Tuning a minibinder against the stress protein UspA

The starting design is a 74-residue minibinder that lays its fourth strand alongside a strand of its target, the universal stress protein UspA from Xanthomonadaceae. Its first helix leans against a neighboring loop and helix. All structures and outcomes here are computed predictions, with no laboratory measurement behind them.

Target sequence: MYRNILVATDGSELAARGVEHAATLAAGLGASLTIVTVSEPWNTALTDPSGLVGFDEFLKDYRAAAQTRADEVLAAARQAAARHGVDATTLFVAEQPPADAILETAAARGTDVVVMASHGRRGLGRLLLGSQTQAVVARSELPVLIVR

Starting binder: SKWDFKMDVEKNKKTGNLKIIIEGKDGKKVKSTDLKEAMDYVMEQLDTPDYVMVLGKIEDNRLRLYFYTKDSLQ

Binder D50, V52 and V54 form backbone hydrogen bonds with target R148, I146 and V144, respectively. From the helix, binder M39 and M43 reach a hydrophobic patch around target L129, V137 and I146. Every replacement below is in the binder, and each mutant is built on and compared with the current lead, initially this design.

Q: What do E44A and P49A do?

A: The mutant ranks higher and becomes the current lead. In the helix, E44 lay against target L128, whereas alanine meets L127. Loop residue P49 only grazed target R148, but A49 makes a backbone hydrogen bond to it. Removing a charge beside leucines and freeing the backbone from proline's ring could both help.

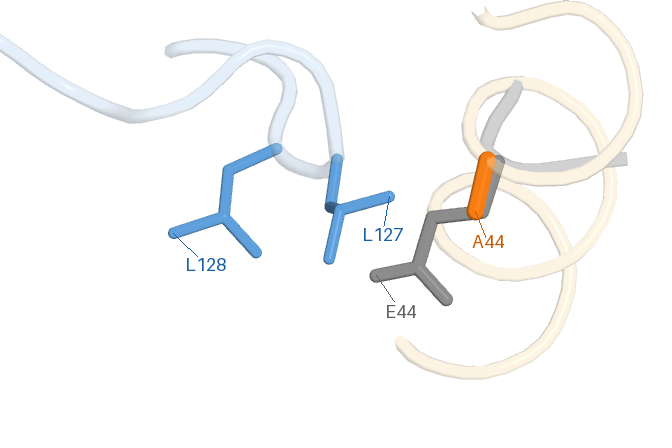
E44A beside target L127 and L128, with the old side chain gray, the new one orange and target residues blue. Throughout, dashed lines are the polar contacts of just the one model drawn; the discussion ignores those that don't recur across predictions.

Q: How about D40E with L46M, both in the helix?

A: The ranking is about level, so the lead stays. D40 touched target L128 and hydrogen-bonded to the L129 backbone, while the longer glutamate merely brushes that area. M46 retains leucine's backbone bond to target R148. Apparently the D40 bond is dispensable here.

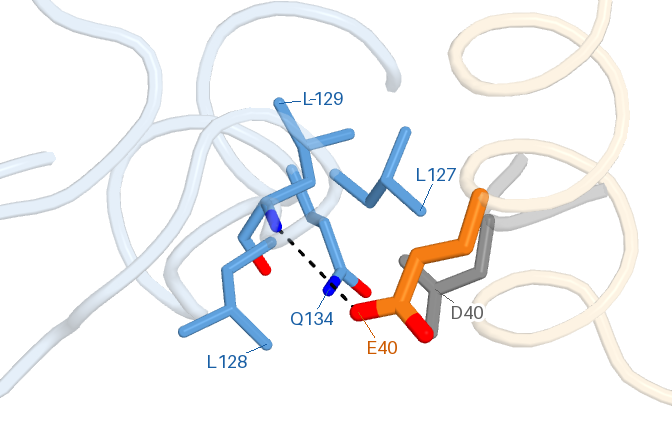
D40E with target L127, L128, L129 and Q134.

Q: What happens when L46M joins V52I and V54Q?

A: This mutant ranks far lower, with no reliable binding mode predicted. Both valines belong to the pairing strand, and V54 also rests against target V137 and I146. Since L46M was just tolerated, suspicion falls on the strand, particularly on putting polar glutamine into a hydrophobic spot.

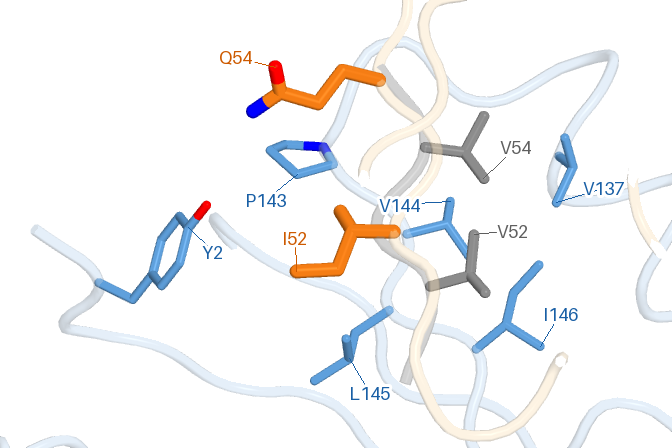
V54Q and V52I, overlaid on the lead's pose, near target V137, V144 and I146.

Q: And V54T with L63V?

A: The pair ranks much lower and cannot be placed with confidence. Threonine keeps valine's shape but brings a hydroxyl toward target V137 and I146. On the fifth strand, valine shortens a side chain that reached target A138. Either could weaken the nonpolar contact.

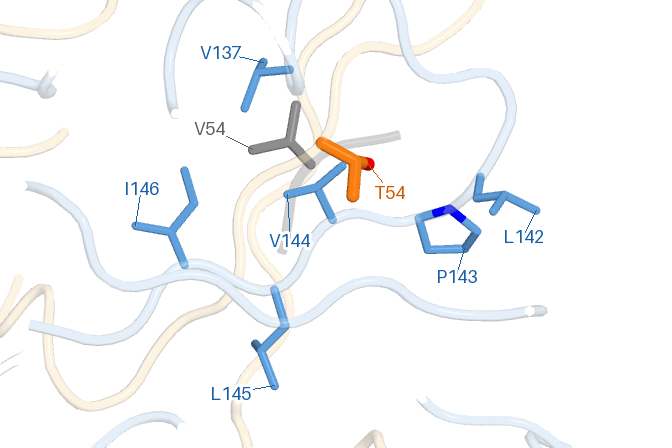
V54T, overlaid on the lead's pose, near target V137, V144 and I146.

Q: Where do M43L and D47N leave the design?

A: Far lower in the ranking, without a dependable pose. M43 nestled against target L129 and I146 and made a backbone bond to R148; loop residue D47 had a backbone bond with target R126. Branched leucine may fit worse than flexible methionine, though the lost negative charge near arginines could also matter.

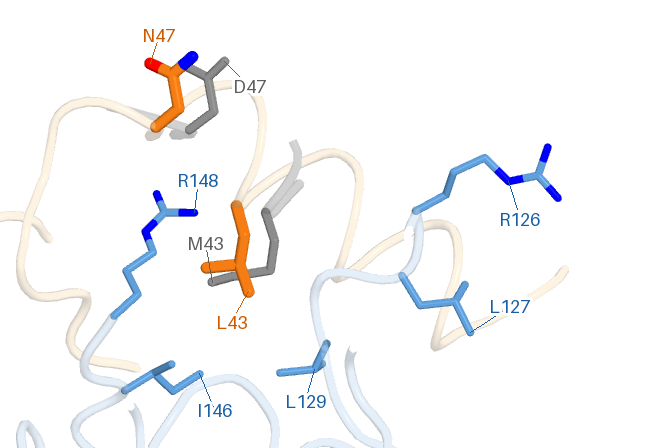
M43L and D47N with target R126, L129, I146 and R148.

Q: What comes of K36I, M39T and D50E?

A: Together they rank far lower. M39 spanned target L129, Q134, V137 and A138, but threonine reaches only Q134, and binder M43 loses target I146. I36 keeps lysine's contact with Q134 and adds L127, while E50 preserves the backbone pairing with R148. Thinner hydrophobic coverage beneath the helix is the likeliest explanation.

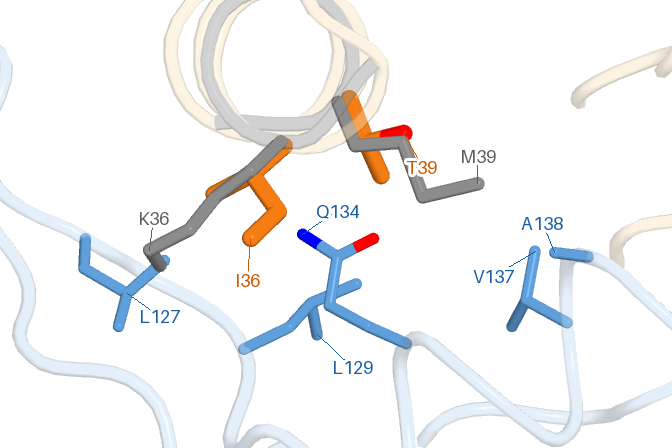
M39T and K36I with target L127, L129, Q134, V137 and A138.

Q: How does the loop respond to A49P and D50R?

A: The mutant ranks far lower, and its placement is uncertain. Both original residues made backbone bonds to target R148. Proline was present in the starting design, which did dock, so the stronger suspect is R50, a positive charge that might repel the target's arginine.

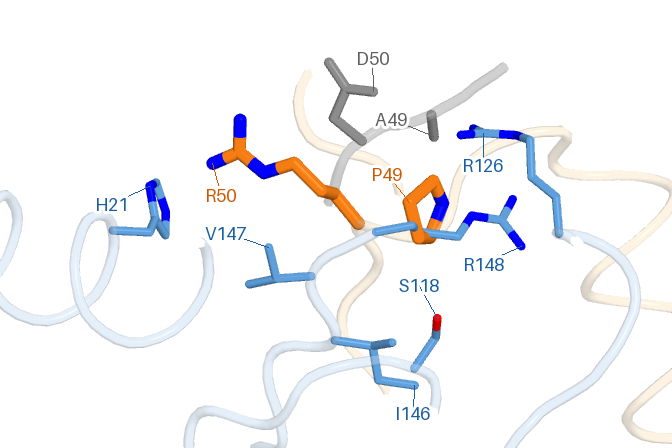
D50R and A49P, overlaid on the lead's pose, near target H21, R126 and R148.

Q: What about D40N and L63E?

A: A much lower rank follows. D40 had engaged target L128 and L129, and L63 had met A138, but neither new residue holds a lasting contact. Binder M39 also loses A138. A carboxylate is plausibly a poor substitute for leucine beside this nonpolar surface, although its effect is not isolated.

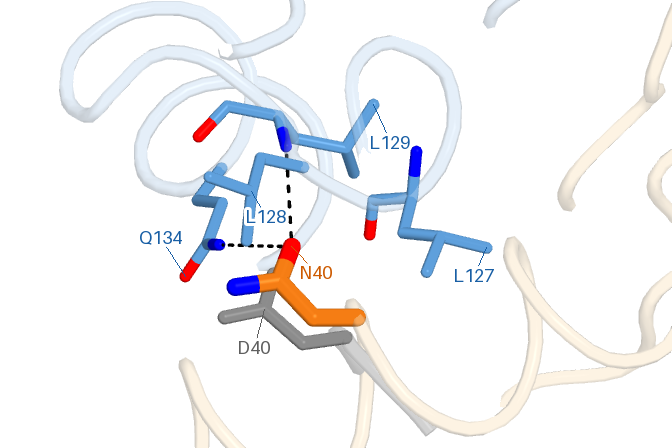
D40N with target L127, L128, L129 and Q134.

Q: What is the effect of Y51E with L63I?

A: This one ranks higher, and both replacements carry forward. On the pairing strand, Y51 lay against target H21 and V147; glutamate gives up V147 but adds a hydrogen bond to H21. I63 stays hydrophobic, though it only skims target A138. The bond between carboxylate and histidine is the most apparent source of the gain.

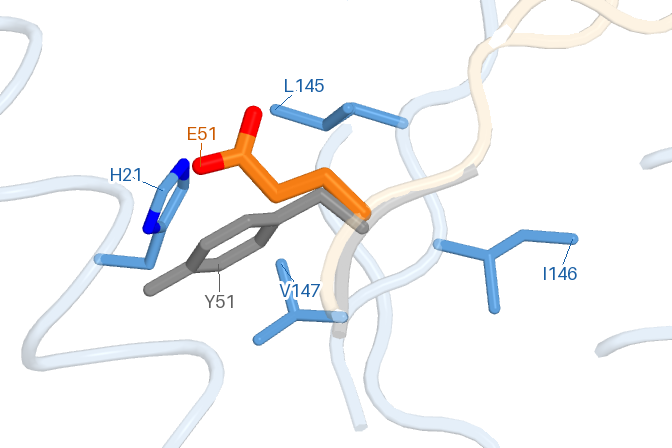
Y51E with target H21, L145, I146 and V147.

Q: How do D50S, E51H and M53R fare?

A: They rank far lower, yielding no convincing complex. D50 paired with target R148, E51 bonded to H21, and M53 sat among Y2, P143 and L145. The replacements strip two negative charges and put arginine on a largely hydrophobic patch, any of which might unsettle the strand.

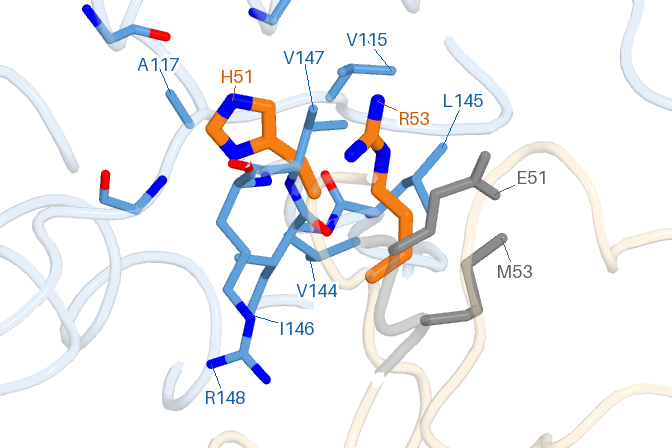
M53R and E51H, overlaid on the lead's pose, near the target strand from V144 to R148.

Q: What follows from M43N, M53F and G56D?

A: Again the mutant ranks far lower, with no trustworthy pose. Polar asparagine replaces a methionine that touched target L128, L129 and I146. Phenylalanine puts a rigid ring where M53 fitted against target Y2, P143 and L145, and aspartate adds a negative charge near target E141, which G56 grazed. Each is a possible culprit.

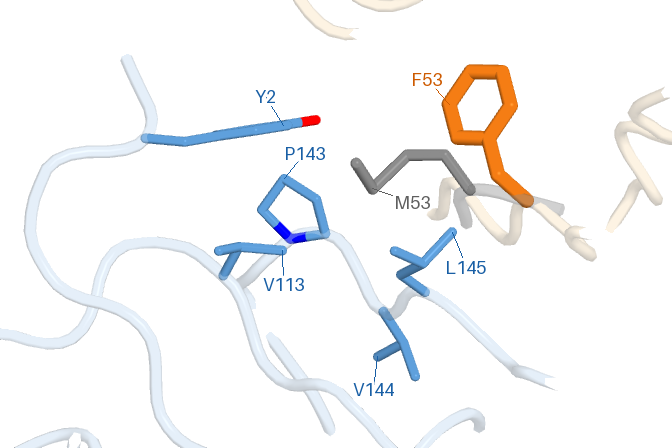
M53F with target Y2, V113, P143 and L145.

Q: What do D40V and V52L bring?

A: The design ranks lower. D40 rests against target L127 in this lead, while valine makes only glancing contact with L127 and L129. L52 keeps the backbone bond to target I146. These small contact changes do not clearly explain the drop.

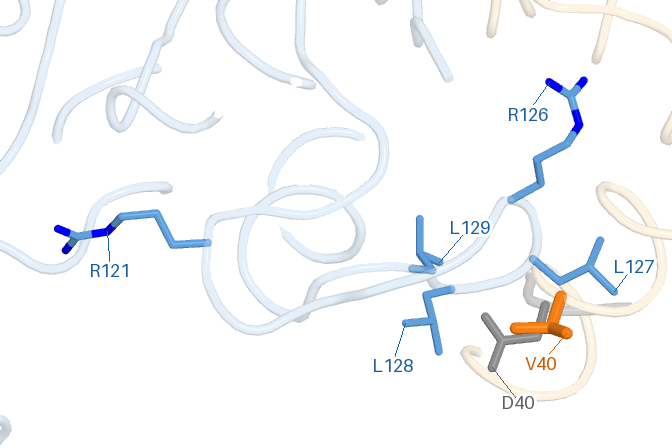
D40V near target R126, L127, L128 and L129.

Q: And A49E together with E51L?

A: The result ranks much lower, and no pose is well supported. A49 had a backbone bond to target R148, and E51 bonded to H21. Leucine's side chain cannot make that bond, which may contribute, but the starting tyrosine docked without it, so that loss alone seems insufficient.

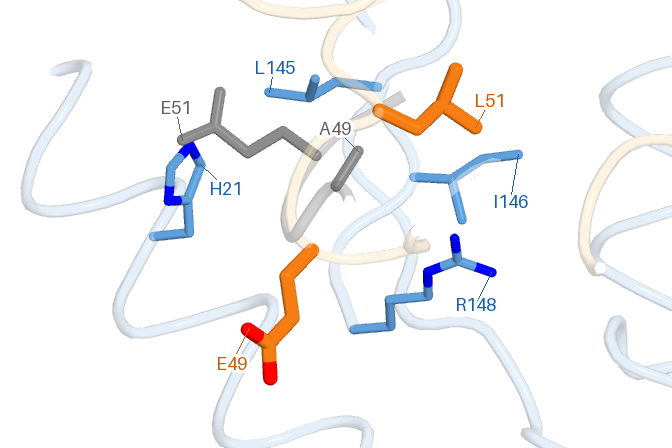
E51L and A49E, overlaid on the lead's pose, near target H21 and R148.

Q: What happens with L35H, G56P and I58K?

A: The trio ranks higher and takes over as the current lead. In the helix, H35 sits against target A138, which leucine scarcely reached. P56 meets target E141 and L142, where glycine only brushed S140 and E141. K58 gives up isoleucine's contacts with target R139, S140 and E141, while binder M39 loses A138 and V54 loses V137. Proline may add surface and stiffen the strand, but the credit cannot be divided.

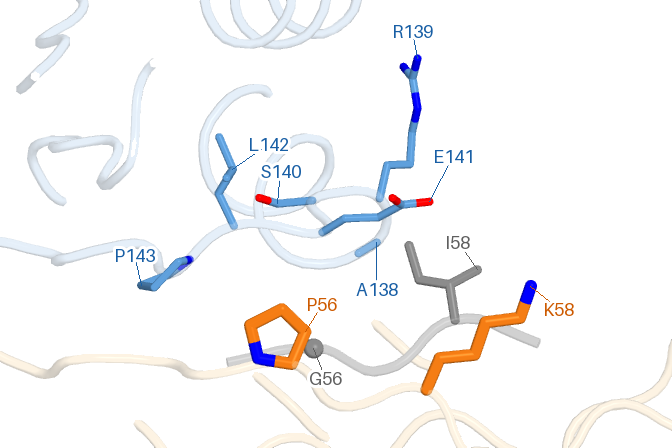
G56P and I58K beside the target stretch from A138 to P143.

Q: How do K36V and L46R turn out?

A: They rank far lower, leaving the binding mode unresolved. K36 lay against target Q134, and L46 made a backbone bond to R148. Valine is shorter and less suited to helices than lysine, while the new arginine could repel R148.

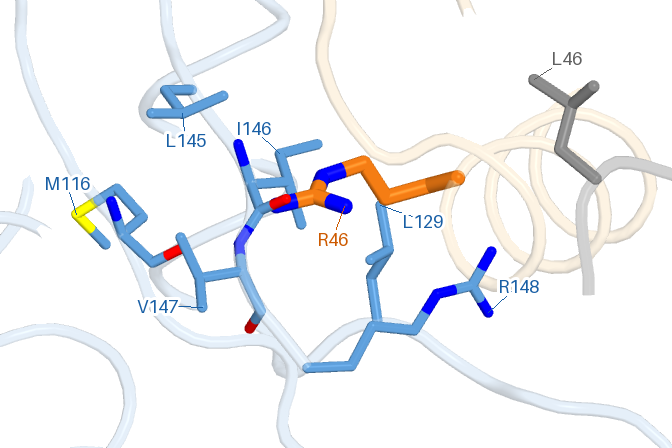
L46R, overlaid on the lead's pose, near target L129, I146 and R148.

Q: What about L46V, E51D and L55Y?

A: This combination ranks far lower and lacks a credible pose. L46 bonded to target R148 through the backbone, E51 bonded to H21, and L55 touched P143. Valine may strain the helix, aspartate may fall short of the histidine, and tyrosine may crowd the proline.

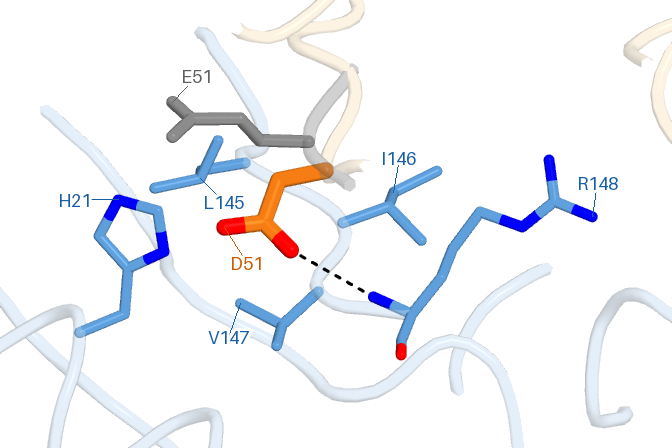
E51D with target H21, L145, I146, V147 and R148.

The best design overall carries L35H, E44A, P49A, Y51E, G56P, I58K and L63I. It ranks far higher than the start, and its interface is predicted with confidence.

Final binder: SKWDFKMDVEKNKKTGNLKIIIEGKDGKKVKSTDHKEAMDYVMAQLDTADEVMVLPKKEDNRIRLYFYTKDSLQ

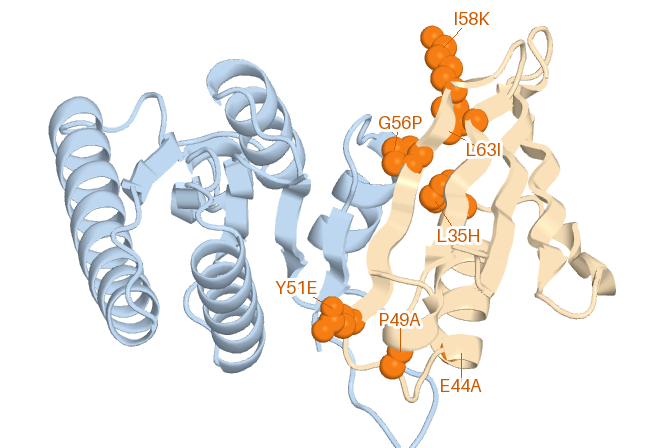
The final complex, with the target pale blue, the binder pale orange and side chains that differ from the start as orange spheres.

The predictions favor a binder that pairs with the target's strand through positions 50, 52 and 54, and gathers backbone bonds to target R148 from positions 43, 46 and 49. They favor valines at 52 and 54, flexible methionines at 39 and 43 over the patch around target L129, and another methionine at 53 against target Y2, V113, P143 and L145. Binder K36 and D40 meet target Q134, and L55 covers P143.

Around that core, the preferred designs have alanines at 44 and 49, glutamate at 51 facing target H21, histidine at 35 against target A138, and proline at 56 beside target E141 and L142. Because replacements always came in groups, these individual preferences remain inferences. The predictions argue against polar residues at 39, 43, 53 and 54, a negative charge at 63, and arginine at 46 or 50, close to the target's own R148.